The starting design was a 93-residue minibinder that lay with its first two helices against ribosome-recycling factor from Roseobacter denitrificans. It covered a largely acidic surface formed by the target's N-terminal segment and C-terminal helix.

Target sequence: MSEDFMLDTDDIERRMDGAISSLKTEFASLRTGRASASMLEPVMVDAYGQRTPINQVGTVNVPEPRMVTINVWDKGLVGKVEKAIRESGLGINPQLNGTIIMLPIPELNEERRRELSKVAGQYAEHARVSIRNIRRDGMDQIKKAKADGLSEDDQKLWEGEVQEITDRYIKGIDDQLATKQAEIMQV

Starting binder sequence: SEEERNRLINLMPENLNRTRHILRAMFKRGLISRKEAKAGWRRLIDIYQAFMEALEEGDLERARELVEEARRFLIEKAAEYARKAREHGLPIQ

Modelled complex:
């Protein structure tokens, strides 16, 4: 009896999760004009005679989508932190309020936003291709099992399982793309 | 409404995926037979196909009923898994 064949749907889902993980990484690499602590990572401050990362001289917060704040621990370093940011090429005009430096992040222009949205769409399509390849591999396993005696009823069962899983992951990609494109457009 | 349609579309895959995992876990642990596992998976696929048909026809009331049917099946199988795992001295996953 071909009753021993059972499609490994855990493996299919794990492989499709890999496609989603890759998409998330690609989306994270897009510079969207939203404030993040990571945008200050390349900025070095001359602190106590050493070039020092900002997160070693103050607490970085993101209180709003387009605002970064730095609470500088040493009052004597506030000016040096402000200067390092002005000279960083980030295009940010720091605003001082005591030991807190406020960094308003300018919006991307419309042309750049459109370009990023197009790239996000391309990343989503790459993920959909990966999902479709995994679906095809699953369908090929079922086809092989059919040739080895799997019943037509069991074939339809497993094909239905593969298709339902595929539909779910495709919808997940579409939802993540919509969220990312809304983020890019600042709606 | 479009909001209700989107809510149902988000809920159905959750119910189906969780139930599928429970059936697979029970089968792999020897708590249900292959025949029982296939019957459960067949019911999930039948519910899913009817749900997609209801959405295509715009029948949101039937779609809601099918989401509720999937939810009840999930609860039924989760309870069955917990009971059978306890009877066999196995941890609940």
């Amino acid at each position: 009896m071909s009753e021993d064949f059972m499609l490994d749907t855990d493996d299919i889902e794990r492989r499709m999760d890999g496609a989603i993980s890759s998409l998330k990484t690609e989306f994270a690499s897009l510079r969207t004009g939203r404030a993040s602590a990571s945008m200050l990572e390349p900025v070095m401050v001359d602190a106590y005679g050493q070039r020092t990362p900002i997160n070693q001289v103050g607490t970085v917060n993101v209180p709003e989508p387009r605002m970064v704040t730095i609470n500088v621990w040493d009052k004597g370093l506030v000016g040096k932190v402000e200067k390092a940011i002005r000279e960083s090429g980030l295009g940010i005009n720091p605003q001082l309020n005591g030991t807190i430096i406020m960094l308003p992040i300018p919006e991307l222009n419309e042309e750049r936003r459109r370009e990023l949205s197009k790239v996000a769409g391309q990343y989503a399509e790459h993920a959909r291709v990966s999902i479709r390849n995994i679906r095809r591999d699953g369908m090929d396993q079922i086809k092989k099992a059919k040739a080895d005696g799997l019943s037509e009823d069991d074939q339809k069962l497993w094909e239905g399982e593969v298709q339902e899983i595929t539909d779910r992951y495709i919808k997940g990609i579409d939802d993540q793309l919509a969220t990312k494109q809304a983020e890019i457009m600042q709606v | 409404s479009e909001e209700e349609r989107n809510r149902l579309i988000n809920l159905m895959p959750e119910n189906l995926n969780r139930t599928r995992h429970i059936l697979r876990a029970m089968f792999k642990r020897g708590l249900i037979s292959r025949k029982e596992a296939k019957a459960g998976w067949r019911r999930l696929i039948d519910i899913y196909q009817a749900f997609m048909e209801a959405l295509e026809e715009g029948d949101l009331e039937r779609a809601r009923e099918l989401v509720e049917e999937a939810r009840r099946f999930l609860i039924e199988k989760a309870a069955e898994y917990a009971r059978k795992a306890r009877e066999h001295g196995l941890p609940i996953q």

On binder helix 1, Ile9, Asn10, Pro13 and Asn17 faced a basic patch at target Arg168 and Lys171, while Arg20, Arg24 and Lys28 formed salt bridges with target carboxylates. Helix 2 ran from binder Arg34, beside the target's N-terminal loop, to binder Tyr48, beside target Asp167. All structures and changes in binding described here were computed, and none was measured.

The first mutant, N17A, removed a helix 1 asparagine that hydrogen-bonded to target Arg168 and rested against it. The swap was predicted to be tolerated, and the starting design remained the running best. Alanine only grazed the arginine, which suggested that the hydrogen bond had contributed little.

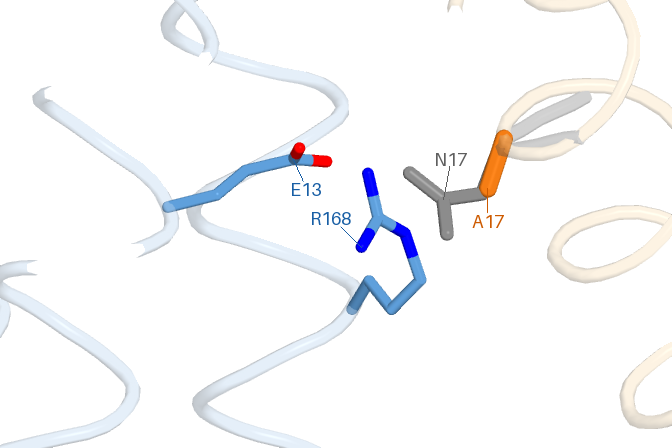
The N17A swap, with the old side chain in gray, the new one in orange, and target Glu13 and Arg168 in blue. These views use one predicted model apiece and draw its polar contacts as dashes; the description keeps to bonds found in a majority of the models.

W41F and I45A were made together on helix 2, where Trp41 lay against target Met6 and Trp158, and Ile45 against target Gly160 and Glu161. This mutant was predicted to bind worse than the start. It could not be placed reliably on the target, and the pair alone did not show which smaller side chain was responsible.

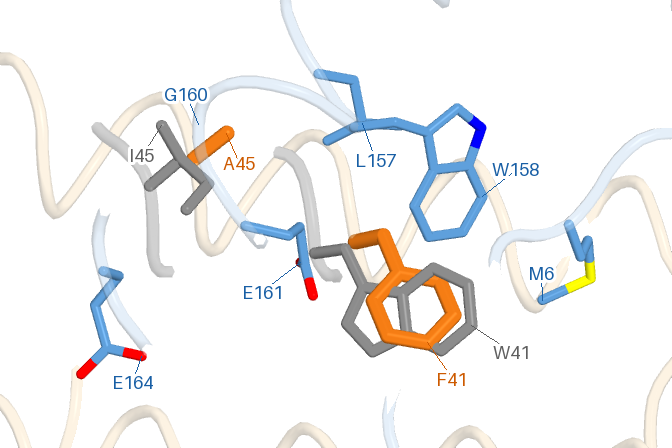
W41F and I45A, with target Met6, Trp158, Gly160 and Glu161.

R42Y put an aromatic ring in place of the helix 2 arginine that leaned on target Leu157. The calculation strongly disfavored it and gave no trustworthy bound arrangement. Losing a flexible, positive side chain near target Asp153 and Asp154 was a possible cause, though there were no new contacts to judge from.

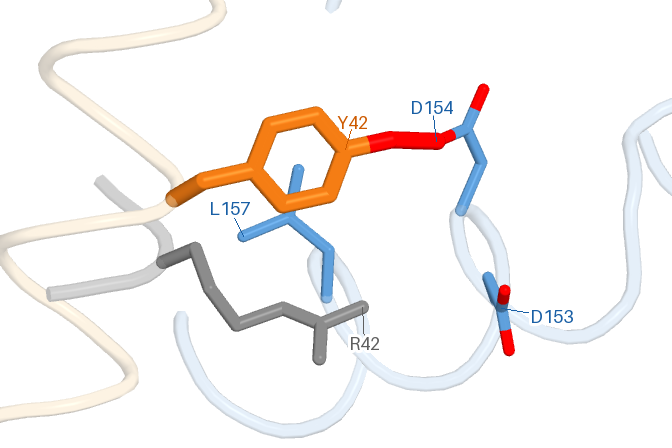
R42Y, with target Asp153, Asp154 and Leu157.

I45A was then made alone, trimming the isoleucine that covered target Gly160 and Glu161. The mutant was a poorer predicted binder than the start, and its position on the target was uncertain. A glycine leaves a shallow hollow on a helix surface, which isoleucine probably filled better than alanine could.

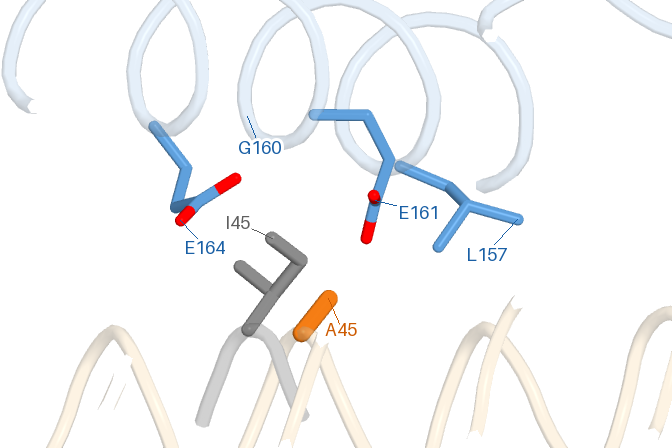
I45A, with target Leu157, Gly160, Glu161 and Glu164.

W41F by itself shrank the aromatic group that sat against target Met6 and Trp158. It was predicted to bind far better than the start and became the running best. Phenylalanine kept both partners, while binder Arg34 lost its salt bridge to target Asp4 and binder Lys38 its packing against target Asp154. These contacts did not explain the gain, although the smaller ring may have fitted the space more easily. Every later mutant carried Phe41.

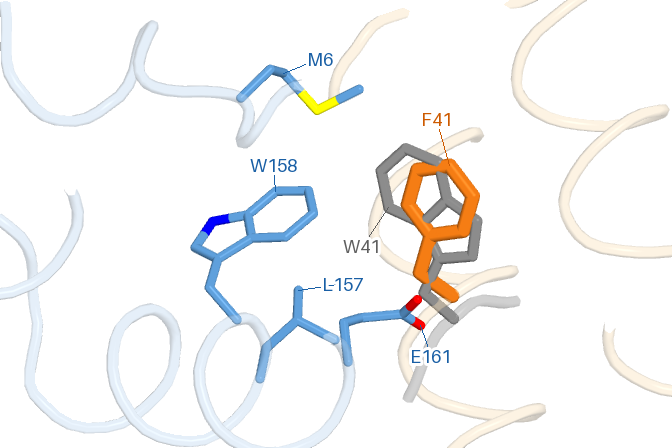
W41F, with target Met6, Leu157, Trp158 and Glu161.

R20K and R24N changed two arginines on helix 1. Arg20 formed salt bridges with target Glu161 and Glu164, close to target Arg168, and Arg24 hydrogen-bonded to the target's Thr9 and Leu7 backbone while lying against its Asp10. The pair was predicted to be very damaging relative to the running best. Lys20 kept the salt bridges, whereas Asn24 bonded to target Thr9 and Asp10 but no longer reached the backbone, and binder Arg34 left target Met6. Lysine's more limited hydrogen bonding or asparagine's short reach could have mattered, but the swaps were not separated.

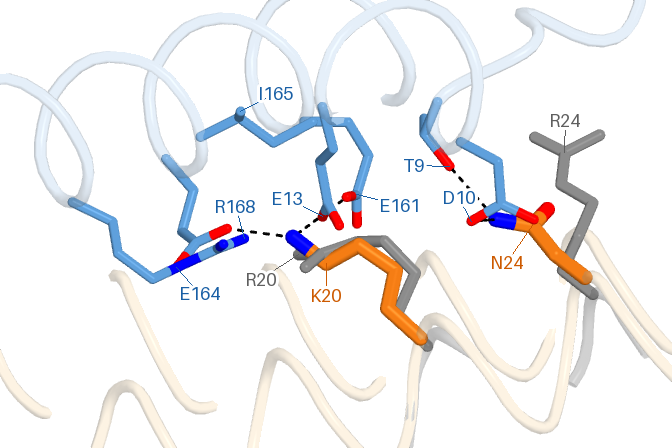
R20K and R24N, with target Thr9, Asp10, Glu161, Glu164 and Arg168.

L16A shortened a helix 1 leucine that rested on target Glu164. The result was expected to be a weaker binder than the running best. Alanine scarcely reached the glutamate, so leucine had probably supplied useful nonpolar cover for the carbon stem of that side chain.

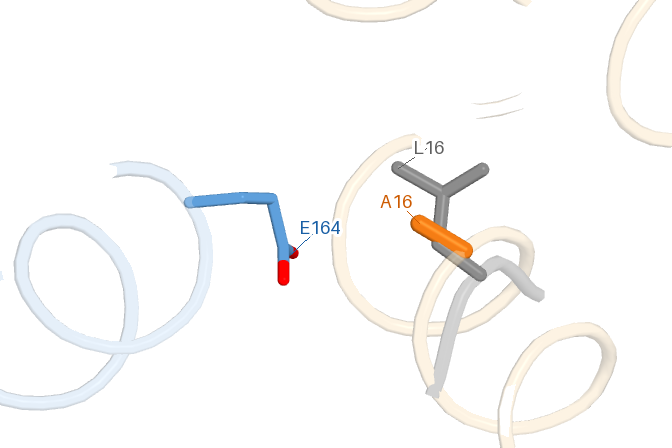
L16A, with target Glu164.

The next mutant combined N17W, at the asparagine bonded to target Arg168, with R24V, at the arginine contacting target Leu7, Thr9 and Asp10. Predicted binding was about unchanged, and neither swap was kept. Trp17 lay against target Arg168, while Val24 made only glancing contact. Unless the tryptophan offset a loss, the hydrogen bonds of binder Arg24 were dispensable, which cast some suspicion on R20K in the earlier pair.

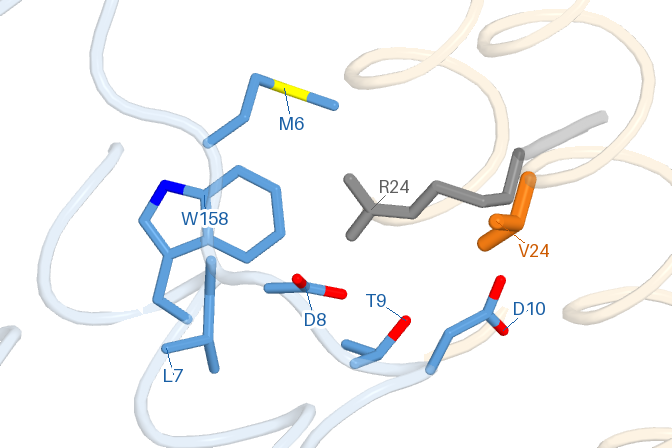
R24V, with target Leu7, Asp8, Thr9 and Asp10.

I45N replaced the isoleucine over target Gly160 and Glu161 with a polar residue of similar size. This mutant was predicted to bind far worse than the running best. Asparagine still touched both residues and even hydrogen-bonded to the backbone of target Leu157. Burying its amide probably cost more than that bond returned, and taken with I45A, this suggested that the site needed both bulk and nonpolar character.

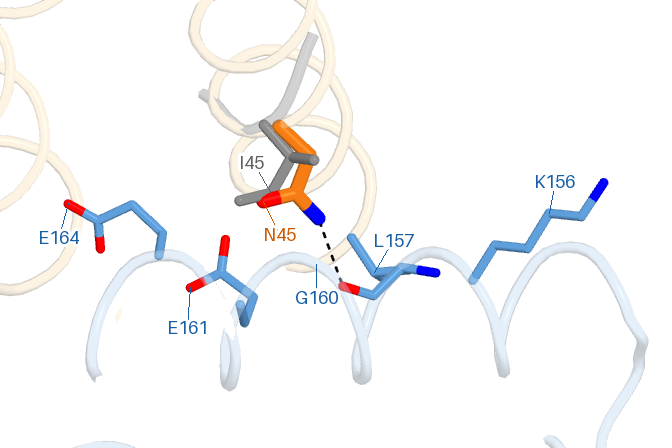
I45N, with target Leu157, Gly160 and Glu161.

N17W was next paired with K38L. Binder Asn17 bonded to target Arg168, and Lys38 on helix 2 stretched across target Met6, Leu157 and Trp158 and formed a salt bridge with target Asp154. The combination was disfavored by the calculation. Trp17 again met the arginine, and Leu38 kept the nonpolar contacts without the salt bridge. Binder His21 also lost its hydrogen bond to target Glu13, and binder Phe41 left target Met6. Since N17W had been tolerated in another pairing, the missing charge was the likelier cause, though K38L was never tested alone.

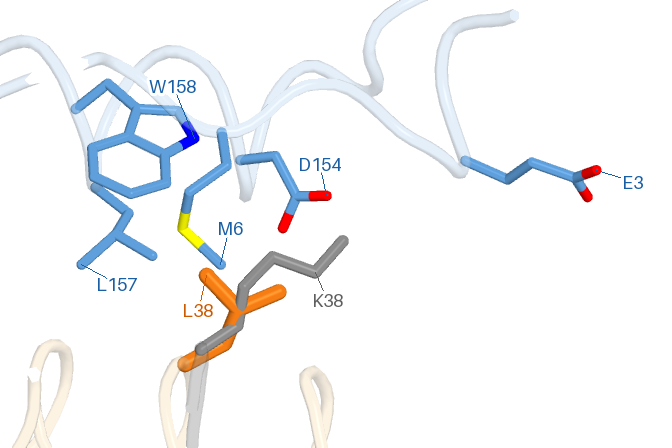
K38L, with target Met6, Asp154, Leu157 and Trp158.

Y48F took the hydroxyl off a helix 2 tyrosine that lay on target Glu164 and hydrogen-bonded to target Asp167. The mutant was a much poorer predicted binder than the running best. No dependable model of the complex emerged, but because only the hydroxyl had changed, its bond to the aspartate was probably an important anchor.

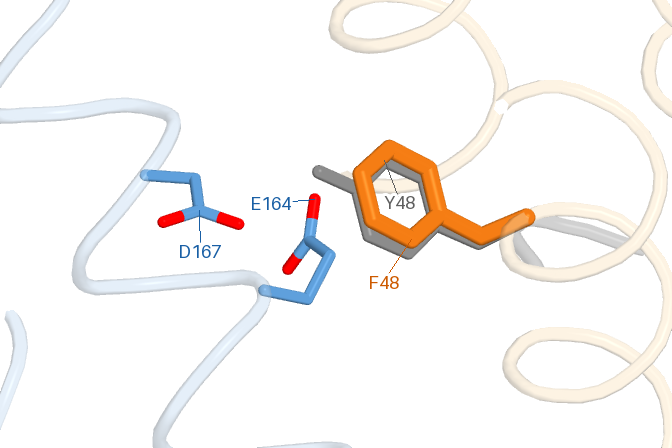
Y48F, with target Glu164 and Asp167.

R20P placed a proline within helix 1, replacing the arginine that paired with target Glu161 and Glu164. The swap was predicted to be severely damaging, and the binder had no well-defined placement. Proline cannot form those salt bridges and lacks the backbone amide hydrogen that a helix uses, so both charge pairing and helix shape may have suffered.

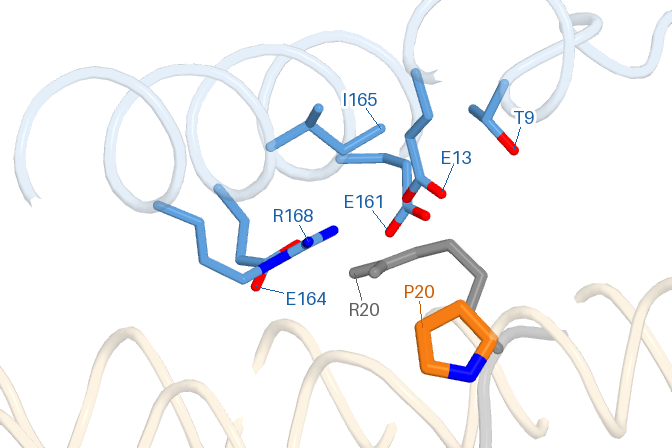
R20P, with target Glu161, Glu164, Ile165 and Arg168.

F27Y added a hydroxyl to the helix 1 phenylalanine that touched target Met6. The calculation neither favored nor disfavored it, and the running best stood. Tyrosine held the same contact, and binder Arg34 regained its salt bridge to target Asp4. The ring appeared to supply what the methionine needed, with room left for a polar tip.

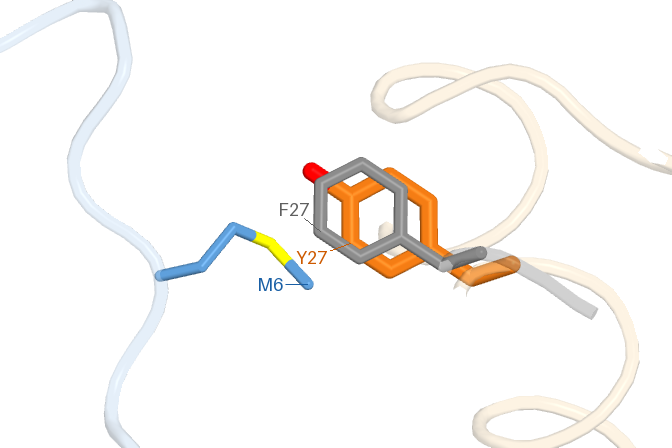
F27Y, with target Met6.

N15Y and N17A changed two helix 1 asparagines, the first without a consistent target partner and the second bonded to target Arg168. This mutant was expected to bind about as well as the running best and was not carried forward. Tyr15 found no steady partner either, and Ala17 rested against the arginine. Binder Arg20 gained contact with target Ile165, while binder His21 lost its bond to target Glu13. Neither asparagine seemed essential.

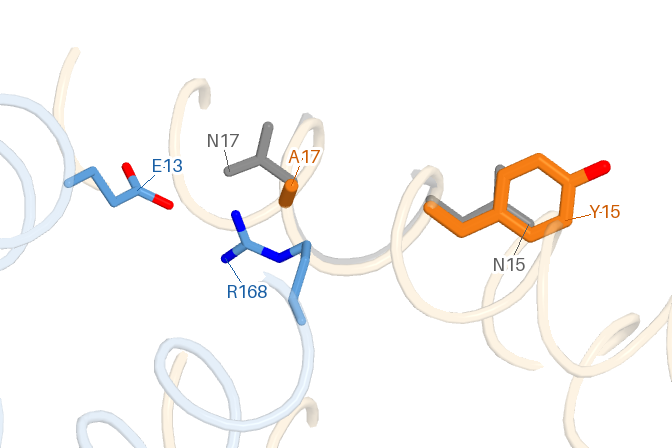
N17A and N15Y, with target Glu13 and Arg168.

P13F was combined with N17A, changing the proline and the asparagine that met target Arg168 from successive turns of helix 1. The pair was predicted to be advantageous, and both swaps entered the running best. Phe13 spread across target Asp167, Arg168 and Lys171, Ala17 stayed against the arginine, and binder Asn6 gained a hydrogen bond to the lysine. Because N17A had been neutral before, the gain probably came from position 13, through broader packing, a more regular helix without proline, or both.

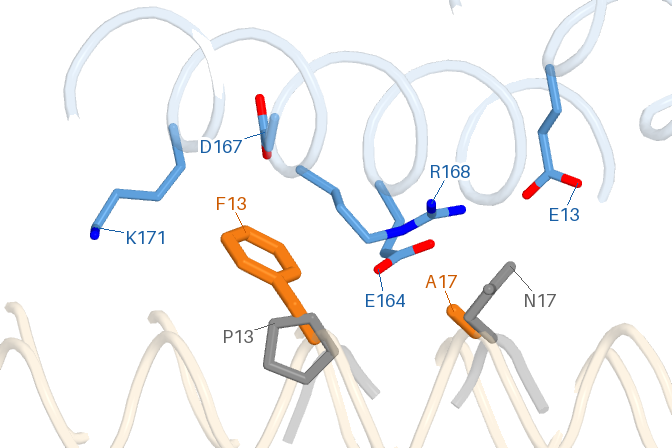
P13F and N17A, with target Asp167, Arg168 and Lys171.

F13H exchanged the phenyl ring lying on target Asp167, Arg168 and Lys171 for a smaller, polar one. It was predicted to be tolerated without any clear gain, so Phe13 stayed. Histidine kept the aspartate and arginine contacts, gave up the lysine, and hydrogen-bonded to target Glu164. The new bond may have made up for the reduced packing.

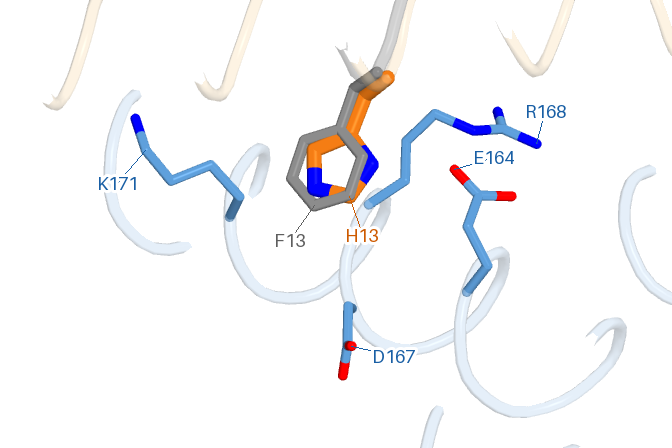
F13H, with target Glu164, Asp167, Arg168 and Lys171.

F13R and R34G altered opposite ends of the interface. Binder Phe13 covered target Asp167, Arg168 and Lys171, while binder Arg34 lay against target Asp4 and Met6 and bonded to the aspartate's backbone. The mutant was expected to be a far weaker binder than the running best. Arg13 touched target Arg168 and brought its positive charge near target Lys171, which lost its hydrogen bonds to binder Asn6 and Asn10. Gly34 only brushed target Met6. Charge repulsion and a loosened hold on the target's loop were both plausible causes, and neither was isolated.

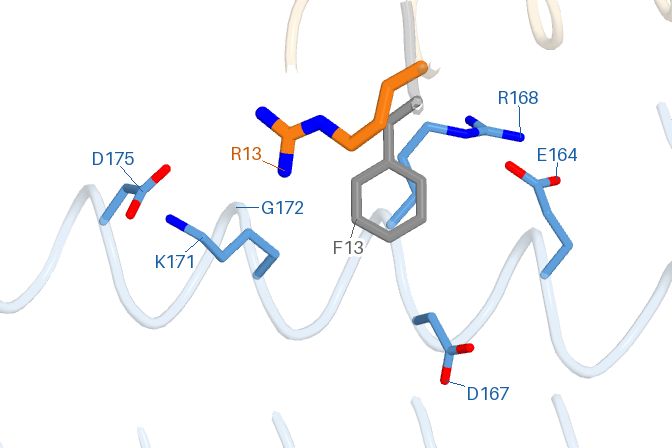
F13R, with target Asp167, Arg168 and Lys171.

The best design overall carried P13F, N17A and W41F. It was predicted to bind far better than the start, and its interface was modelled with confidence.

Final binder sequence: SEEERNRLINLMFENLARTRHILRAMFKRGLISRKEAKAGFRRLIDIYQAFMEALEEGDLERARELVEEARRFLIEKAAEYARKAREHGLPIQ

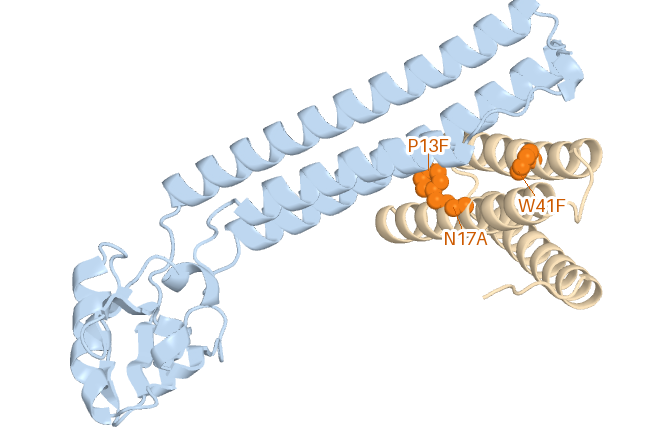
The final complex, with the target in pale blue, the binder in pale orange, and the side chains changed by P13F, N17A and W41F as orange spheres.

On binder helix 2, the predictions favored closely fitted nonpolar side chains flanked by polar anchors. Position 41 did best with phenylalanine instead of tryptophan against target Trp158, position 45 with a bulky nonpolar residue over target Gly160, and position 48 with a tyrosine whose hydroxyl reached target Asp167. They also favored keeping binder Arg42 and, less certainly, Lys38, both of which formed salt bridges with target Asp154 in the final model.

On helix 1, the predictions favored a ring at position 13, either phenylalanine or histidine, against target Asp167 and Arg168, along with leucine at 16 and arginine at 20 facing the target's glutamates. Binder positions 15, 17 and perhaps 24 were more permissive, and position 27 accepted either phenylalanine or tyrosine. The calculation argued against a small or polar residue at 45, phenylalanine at 48, tyrosine at 42, alanine at 16 and proline at 20. On the evidence of paired swaps only, it also disfavored lysine at 20 with asparagine at 24, and arginine at 13, beside the target's basic patch, with glycine at 34.